Interface mutations in a minibinder against a Listeria FtsK gamma domain-containing protein

The target is an FtsK gamma domain-containing protein from Listeria.

Target sequence: MFILQYDEIVEYVTKMIGEENFNVFHITRKYRIGYDMAQSYINEMLKNGIISQIKTSGINNSYKVIV

Starting sequence of the 92-residue minibinder: MKKYEYALMAYRESGEDPEEVVDEVIRDLRRVLNIRVLEVERNVSFDGKRVSRVIFFESIYDDKTAKKRLKKVKKKIKKKYGVNLSLFDITD

The two are predicted to dock like this:
């Protein structure tokens, strides 16, 4: 279910990754989910102000927790 | 010895499965980055219309060097097959 897994992924990003940059494949590998689903979680975290995009090159984006 | 982990995503703008490039890309990765292949995945979009291949590998070369060494490979694969290659650093 999206809502339960979203909260879990937010906790992972904020507590386990912390200050490091991450990309979509950190999430797909950790949770064994597809690219589109991982990207939708990232988009939700962006919308909710949990992360910001720090570098973009086409699809080669990275993100950082902003609190 | 320090090792770096990567995901290399191969995809077409059309969304057509780039299956035919995978073996050649792996050979090129071995040649320019001295890789160990960890896994190859087939990704399908939610609507089923876009397919990509992701090669997970480790290498002794860091992100800056890996991107530099991949420039000619990316150009060749794009010209020959119309396939884009995008490198993601996933080192823990």
């Amino acid at each position: 279910m999206f809502i339960l897994q979203y909260d879990e992924i937010v906790e992972y990003v904020t507590k386990m990754i912390g200050e490091e940059n991450f990309n979509v494949f950190h999430i797909t590998r950790k949770y064994r989910i597809g690219y589109d689903m991982a990207q939708s979680y990232i988009n939700e975290m962006l919308k909710n102000g949990i992360i910001s995009q720090i570098k973009t090159s086409g699809i080669n984006n990275s993100y950082k927790v902003i609190v | 010895m320090k090792k770096y982990e990567y995901a290399l995503m191969a995809y077409r703008e059309s969304g057509e499965d780039p299956e035919e490039v995978v073996d050649e890309v792996i050979r090129d990765l071995r040649r320019v980055l001295n890789i160990r292949v960890l896994e190859v995945e087939r990704n399908v979009s939610f609507d089923g219309k876009r397919v990509s291949r992701v090669i997970f590998f480790e290498s002794i070369y860091d992100d800056k060097t890996a991107k530099k060494r991949l420039k000619k490979v990316k150009k060749k694969i794009k010209k020959k097959y119309g396939v884009n290659l995008s490198l993601f650093d996933i080192t823990d």

All structures and effects on binding described here are calculated, and none has been measured.

1. The mutation M9→S is predicted to be harmful, so the starting sequence remains the working design. M9 lies in the binder's first strand and rests against Y35 and I59 of the target, whereas the serine mutant cannot be placed on the target with confidence. A short, polar side chain probably cannot cover these hydrophobic residues as the long, flexible methionine does.

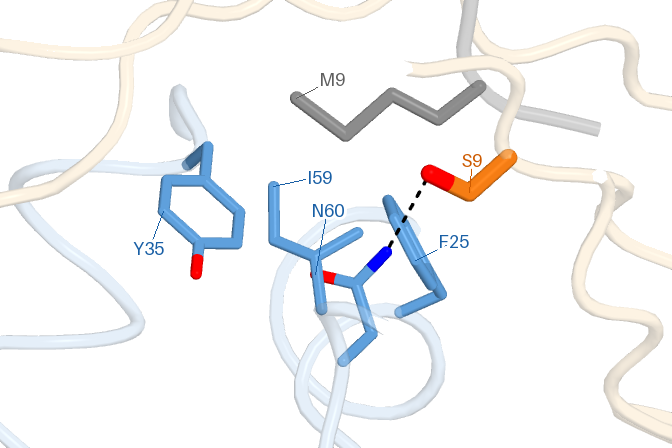
M9→S is shown with the old side chain in gray, the new one in orange, and target residues F25, Y35, I59 and N60 in blue. In every panel, a dashed line is a polar contact in that particular model; the discussion ignores those that don't recur across predictions.

2. With N43→R, the mutant comes out behind the working design in the prediction and is dropped. N43, in the binder's second strand, only grazes target residues F25 and Y35, and arginine leaves the binding arrangement uncertain. Since there is little contact to lose, the likelier cause is the added bulk or positive charge.

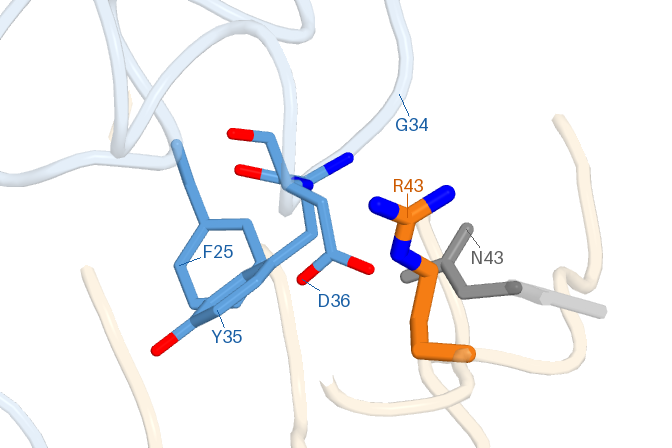
N43→R is shown beside target residues F25, G34, Y35 and D36.

3. M9→R is expected to reduce affinity and is not kept. The methionine's packing against target Y35 and I59 gives way to a complex that the model cannot settle. Arginine has the length that serine lacks, which suggests that reach is not enough and that this position depends on a nonpolar side chain.

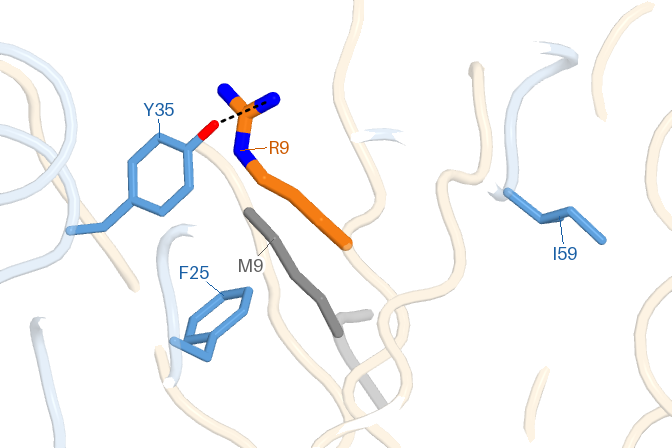
M9→R appears with F25, Y35 and I59 of the target.

4. The T91→L mutant is less likely to bind, by the model, and threonine stays. T91 sits in the loop at the binder's C-terminus, in marginal contact with target H26, and no reliable complex emerges with leucine. So faint a contact does not explain the result, although a larger hydrophobic group may be poorly suited to this loop.

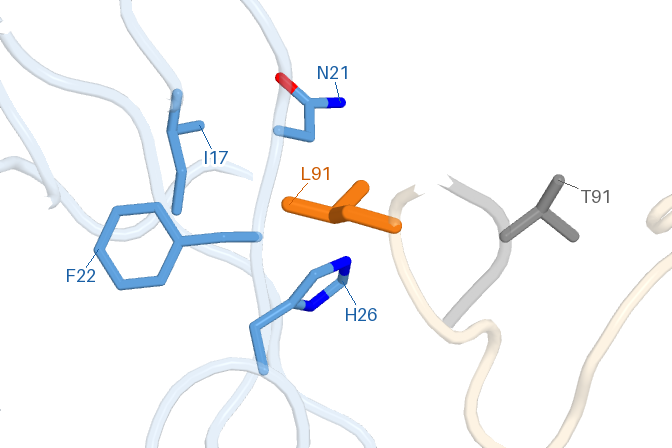
T91→L is overlaid on the working design's pose, with target residues I17, N21, F22 and H26.

5. F88→K comes out behind in the prediction and is set aside. From the binder's fourth strand, F88 lies against target N23, F25, I59 and N60, while the lysine mutant has no well-defined position on the target. None of those partners is charged, so a lysine among them would probably shed water without gaining a compensating salt bridge.

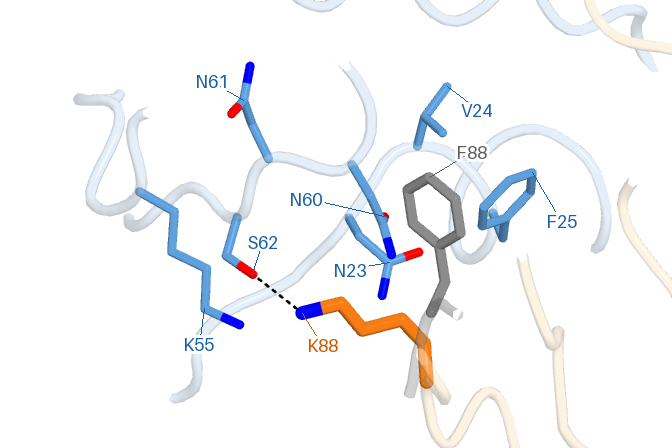
F88→K is drawn with target residues including N23, F25, K55 and N60.

6. V54→W is predicted to be harmful, leaving the working design unchanged. V54, in the binder's third strand, meets the ring of target F25, and with tryptophan the model finds no convincing fit. The small valine plausibly leaves room for that ring to settle against the sheet, in space that a bulky indole would fill.

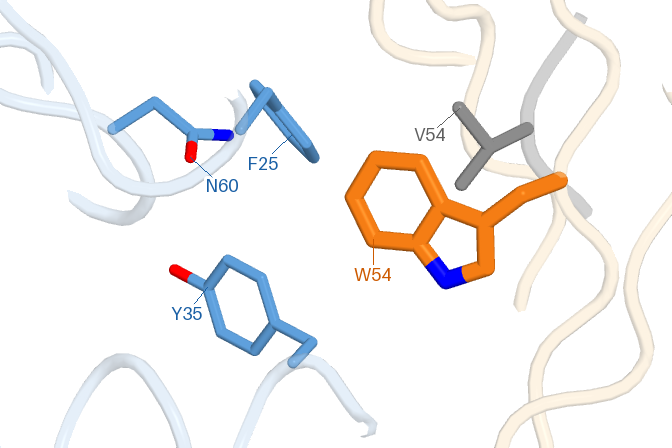
V54→W is shown with target residues F25, Y35 and N60.

7. L87→N is expected to reduce affinity, so leucine is retained. L87, in the binder's fourth strand, hydrogen bonds to target N60 through its backbone, and the placement of the asparagine mutant is unreliable. Asparagine offers the same backbone groups, so the effect may be indirect, with a polar residue less suited to strands unsettling the binder's local structure.

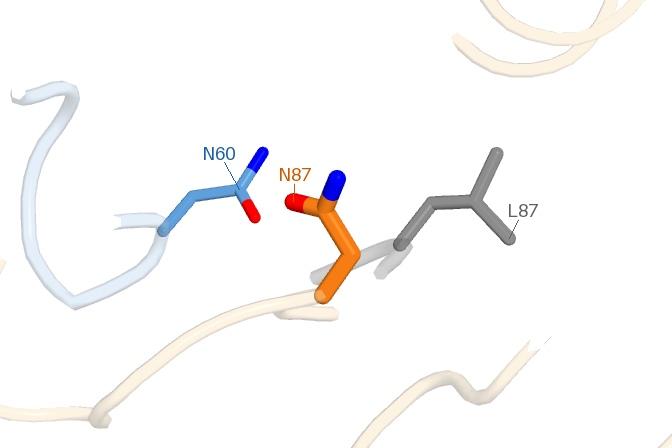
L87→N is superimposed on the working design's pose, next to target N60.

8. F88→N comes out ahead in the prediction, and this mutant becomes the working design. Where phenylalanine lies against target N23, F25, I59 and N60, asparagine packs only against F25 and N60, and the backbone hydrogen bond from binder L87 to target N60 is lost. These changes do not themselves explain the gain. One reading, consistent with the lysine mutant, is that a compact, neutral amide suits this partly polar patch better than a large ring or a long, charged chain.

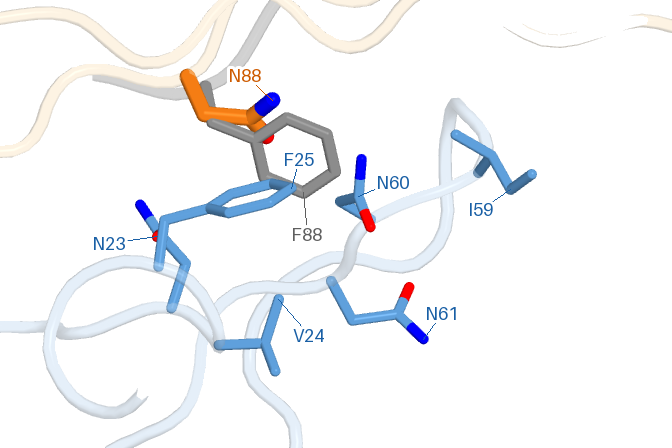
F88→N appears among target residues N23, V24, F25, I59, N60 and N61.

9. E41→Q is predicted to be helpful and is carried forward alongside N88. In the binder's second strand, E41 makes only glancing contact with target R32. Glutamine instead packs against target T28 and hydrogen bonds to both its backbone and its side chain, while binder E39 gains packing against R32. An amide can donate hydrogen bonds as well as accept them, which probably lets it engage T28 in a way the carboxylate cannot.

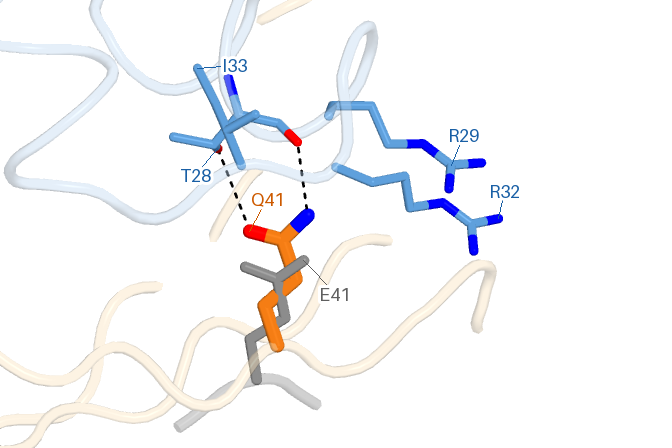
E41→Q is shown with T28, R29, R32 and I33 of the target.

10. The F56→R mutant is far less likely to bind, by the model, and is discarded. F56, in the binder's third strand, packs against target F25 and R29, but no dependable complex is obtained with arginine. An aromatic ring suits both another ring and the flat face of an arginine. The mutation probably gives up that fit while bringing a positive charge close to R29.

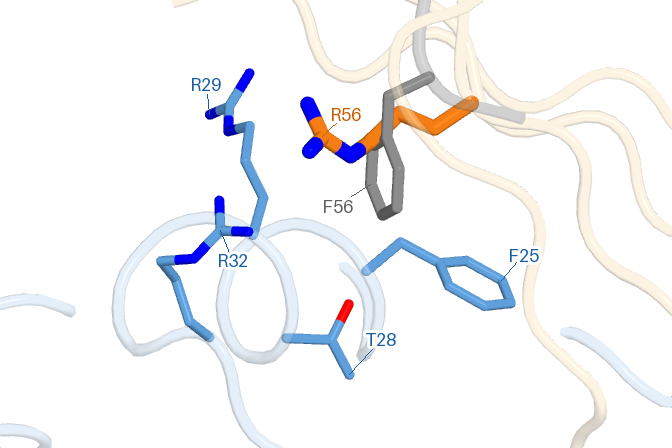
F56→R is drawn beside target residues F25, T28, R29 and R32.

11. S45→D falls far behind the working design in the prediction and is not adopted. S45, in a binder loop, scarcely reaches target D36, whereas aspartate puts a negative charge close to that residue's own. Repulsion between the carboxylates is the likely cause, showing how a position that contributes little contact can still be sensitive to charge.

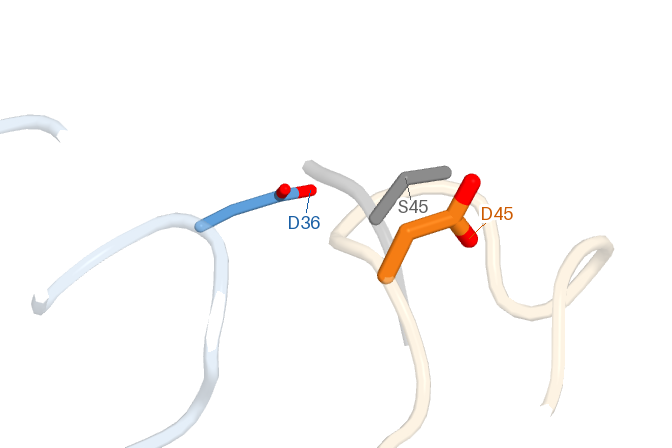
S45→D is shown next to target residue D36.

12. S86→V is expected to reduce affinity, and serine stays. In the working design, this residue of the fourth strand brushes target I59 and N60, while valine brushes only N60. Such light contacts give no clear explanation, though the hydroxyl may be a better neighbor for the N60 amide than a branched hydrocarbon is.

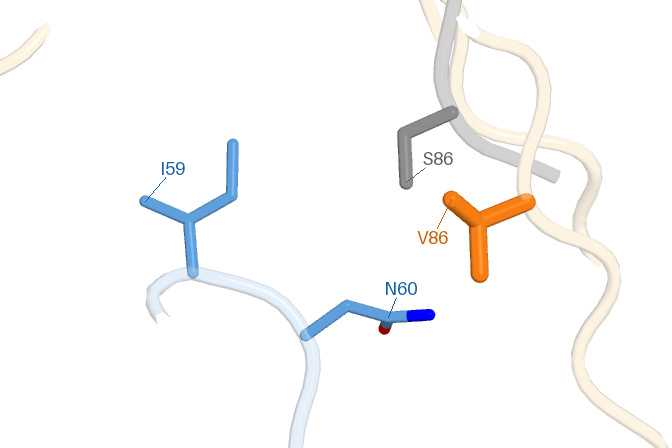
S86→V appears with target residues I59 and N60.

13. F46→L is predicted to be very harmful and is rejected. From a binder loop, F46 packs against target D36 and M37 and makes a backbone hydrogen bond to D36, whereas the model is unsure how the leucine mutant sits. Hydrophobicity alone appears insufficient here. The broad, flat ring may be needed to cover this part of the target helix and hold the loop's backbone in place.

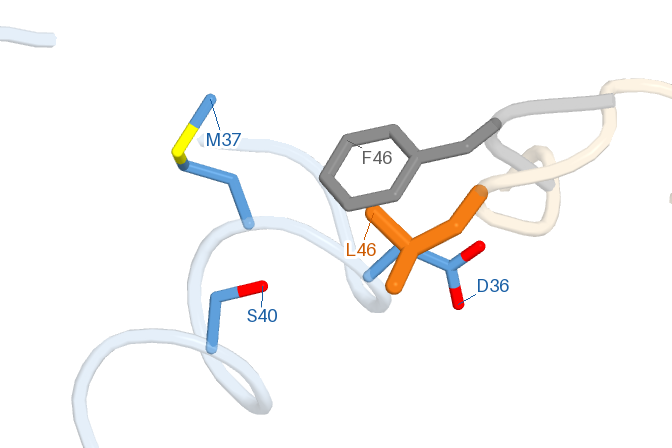
F46→L is laid over the working design's pose, with target residues D36, M37 and S40.

14. V54→Y is expected to reduce affinity sharply, so valine is kept. Valine rests against target F25, and tyrosine, like tryptophan, yields no trustworthy arrangement of the two proteins. Both results point to a size limit, with a large aromatic side chain probably competing for the space that the target's ring occupies.

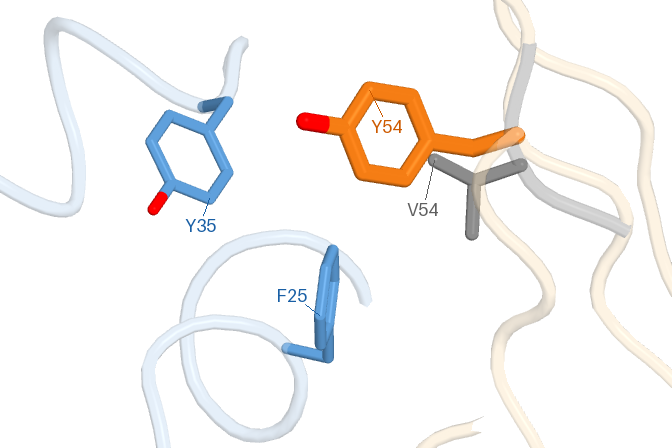
V54→Y is shown with F25 and Y35 of the target.

15. The N43→D mutant is far more likely to bind, by the model, and becomes the working design, retaining Q41 and N88. Before the mutation, binder N43 packs against target Y35. Aspartate packs against both G34 and Y35 and hydrogen bonds to the Y35 backbone, although binder Q41 loses its packing and side-chain hydrogen bond with target T28. Y35 lies at the start of a target helix, where exposed backbone NH groups tend to favor a negative charge. A carboxylate capping this helix would account for the gain, and would also fit the poorer prediction for arginine.

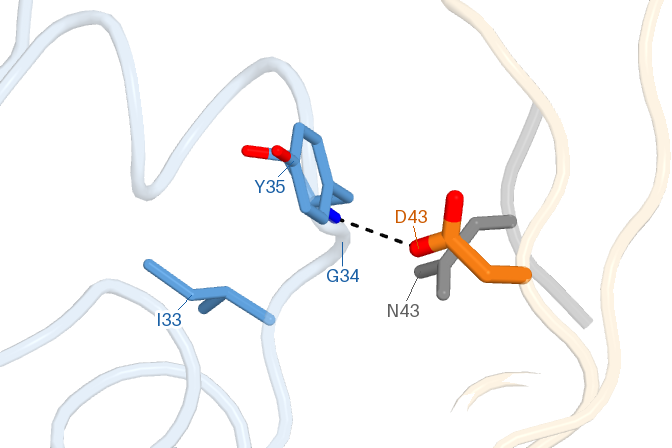
N43→D is drawn with target residues I33, G34 and Y35.

16. T91→S is predicted to be harmless but offers no advantage, so threonine remains. In the working design, T91 now makes a backbone hydrogen bond to target N21, whereas serine only skims target H26. That bond therefore seems dispensable. Taken with the leucine mutant, the result suggests that a small, polar residue is adequate here.

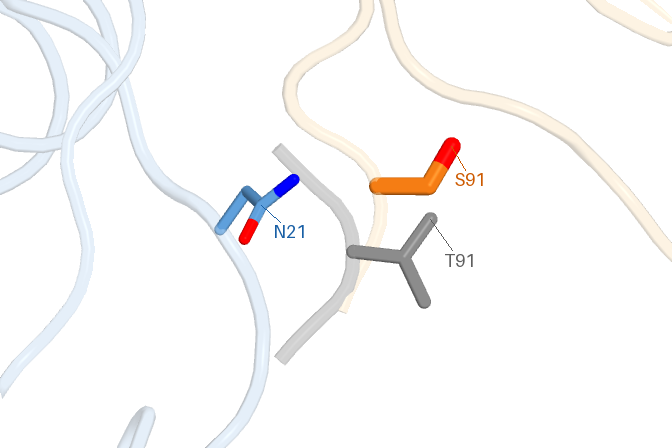
T91→S appears beside target residue N21.

17. K3→T comes out about level in the prediction and is not carried forward. The position lies in a loop near the binder's N-terminus, and neither lysine nor threonine makes lasting contact with the target. A neutral outcome is consistent with a side chain outside the interface.

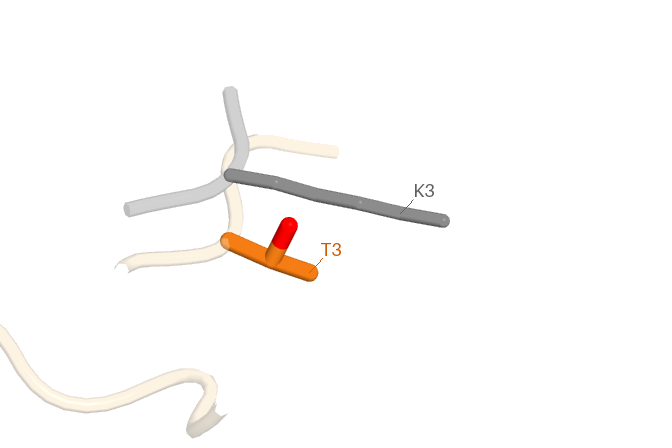
K3→T is shown with no target residue near enough to be drawn.

18. I90→Q is expected to reduce affinity, and isoleucine is retained. In the binder's C-terminal loop, I90 packs against target F25, H26 and R29 and makes a backbone hydrogen bond to H26. Glutamine keeps all of these except the R29 contact and adds hydrogen bonds to target N23 and H26. Binder Q41 and N88 also gain hydrogen bonds, to target T28 and N60 respectively. Because polar groups must give up water to form such bonds, the additions probably fail to repay the loss of isoleucine's nonpolar packing.

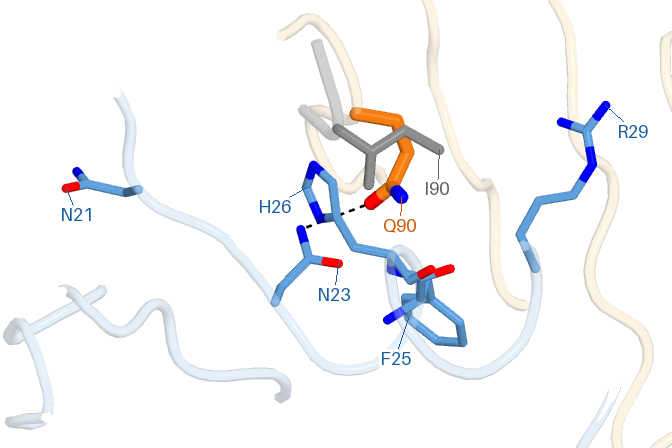
I90→Q is shown among target residues N21, N23, F25, H26 and R29.

The best design overall carries E41→Q, N43→D and F88→N. It comes out far ahead of the starting design in the prediction, and its interface is modelled with confidence.

Final sequence: MKKYEYALMAYRESGEDPEEVVDEVIRDLRRVLNIRVLEVQRDVSFDGKRVSRVIFFESIYDDKTAKKRLKKVKKKIKKKYGVNLSLNDITD

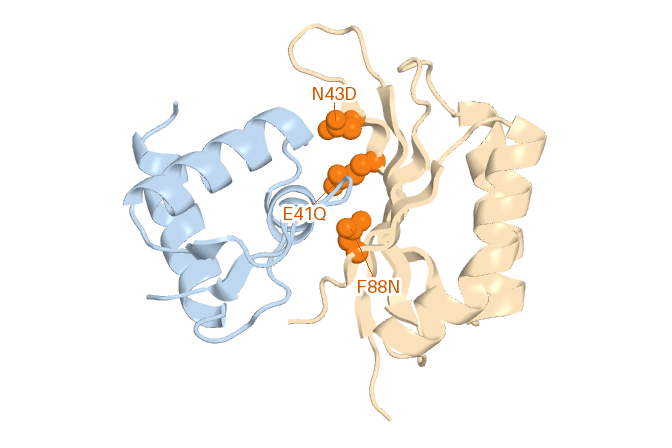
The whole final complex is shown with the target in pale blue, the binder in pale orange, and the side chains that differ from the start as orange spheres.

Against this target, the predictions favor a binder that surrounds target F25 with a largely nonpolar surface, supplied here by A7, M9, V54, F56 and I90, with the small amide of N88 alongside. Among the residues compared, the preferences are for a long, nonpolar side chain at binder position 9, a small one at 54, an aromatic ring at 56, a compact neutral one at 88 and an aliphatic one at 90. Binder M9 and Y11 extend this surface to target I59, although neither A7 nor Y11 is tested by mutation.

Around that center, the model favors closely matched polar groups. Aspartate at binder position 43, bonded to the backbone of target Y35, gives the largest predicted gain, and glutamine at 41 reaches the backbone of target T28. Phenylalanine at 46 is strongly preferred to leucine over target D36 and M37. Serine suits position 86, where it hydrogen bonds to target N60 in the final complex, and either threonine or serine serves at 91. Binder E5 forms a salt bridge with target R29, and E39 with both R29 and R32, which suggests keeping these untested positions acidic.

The predictions disfavor large aromatic residues at binder position 54, a negative charge at 45 beside target D36, and positive charges at 9, 43, 56 and 88. They also argue against leucine at 91 and against exchanging the hydrophobic residues at 9, 87 and 90 for polar ones, even where, as at 90, the exchange adds hydrogen bonds.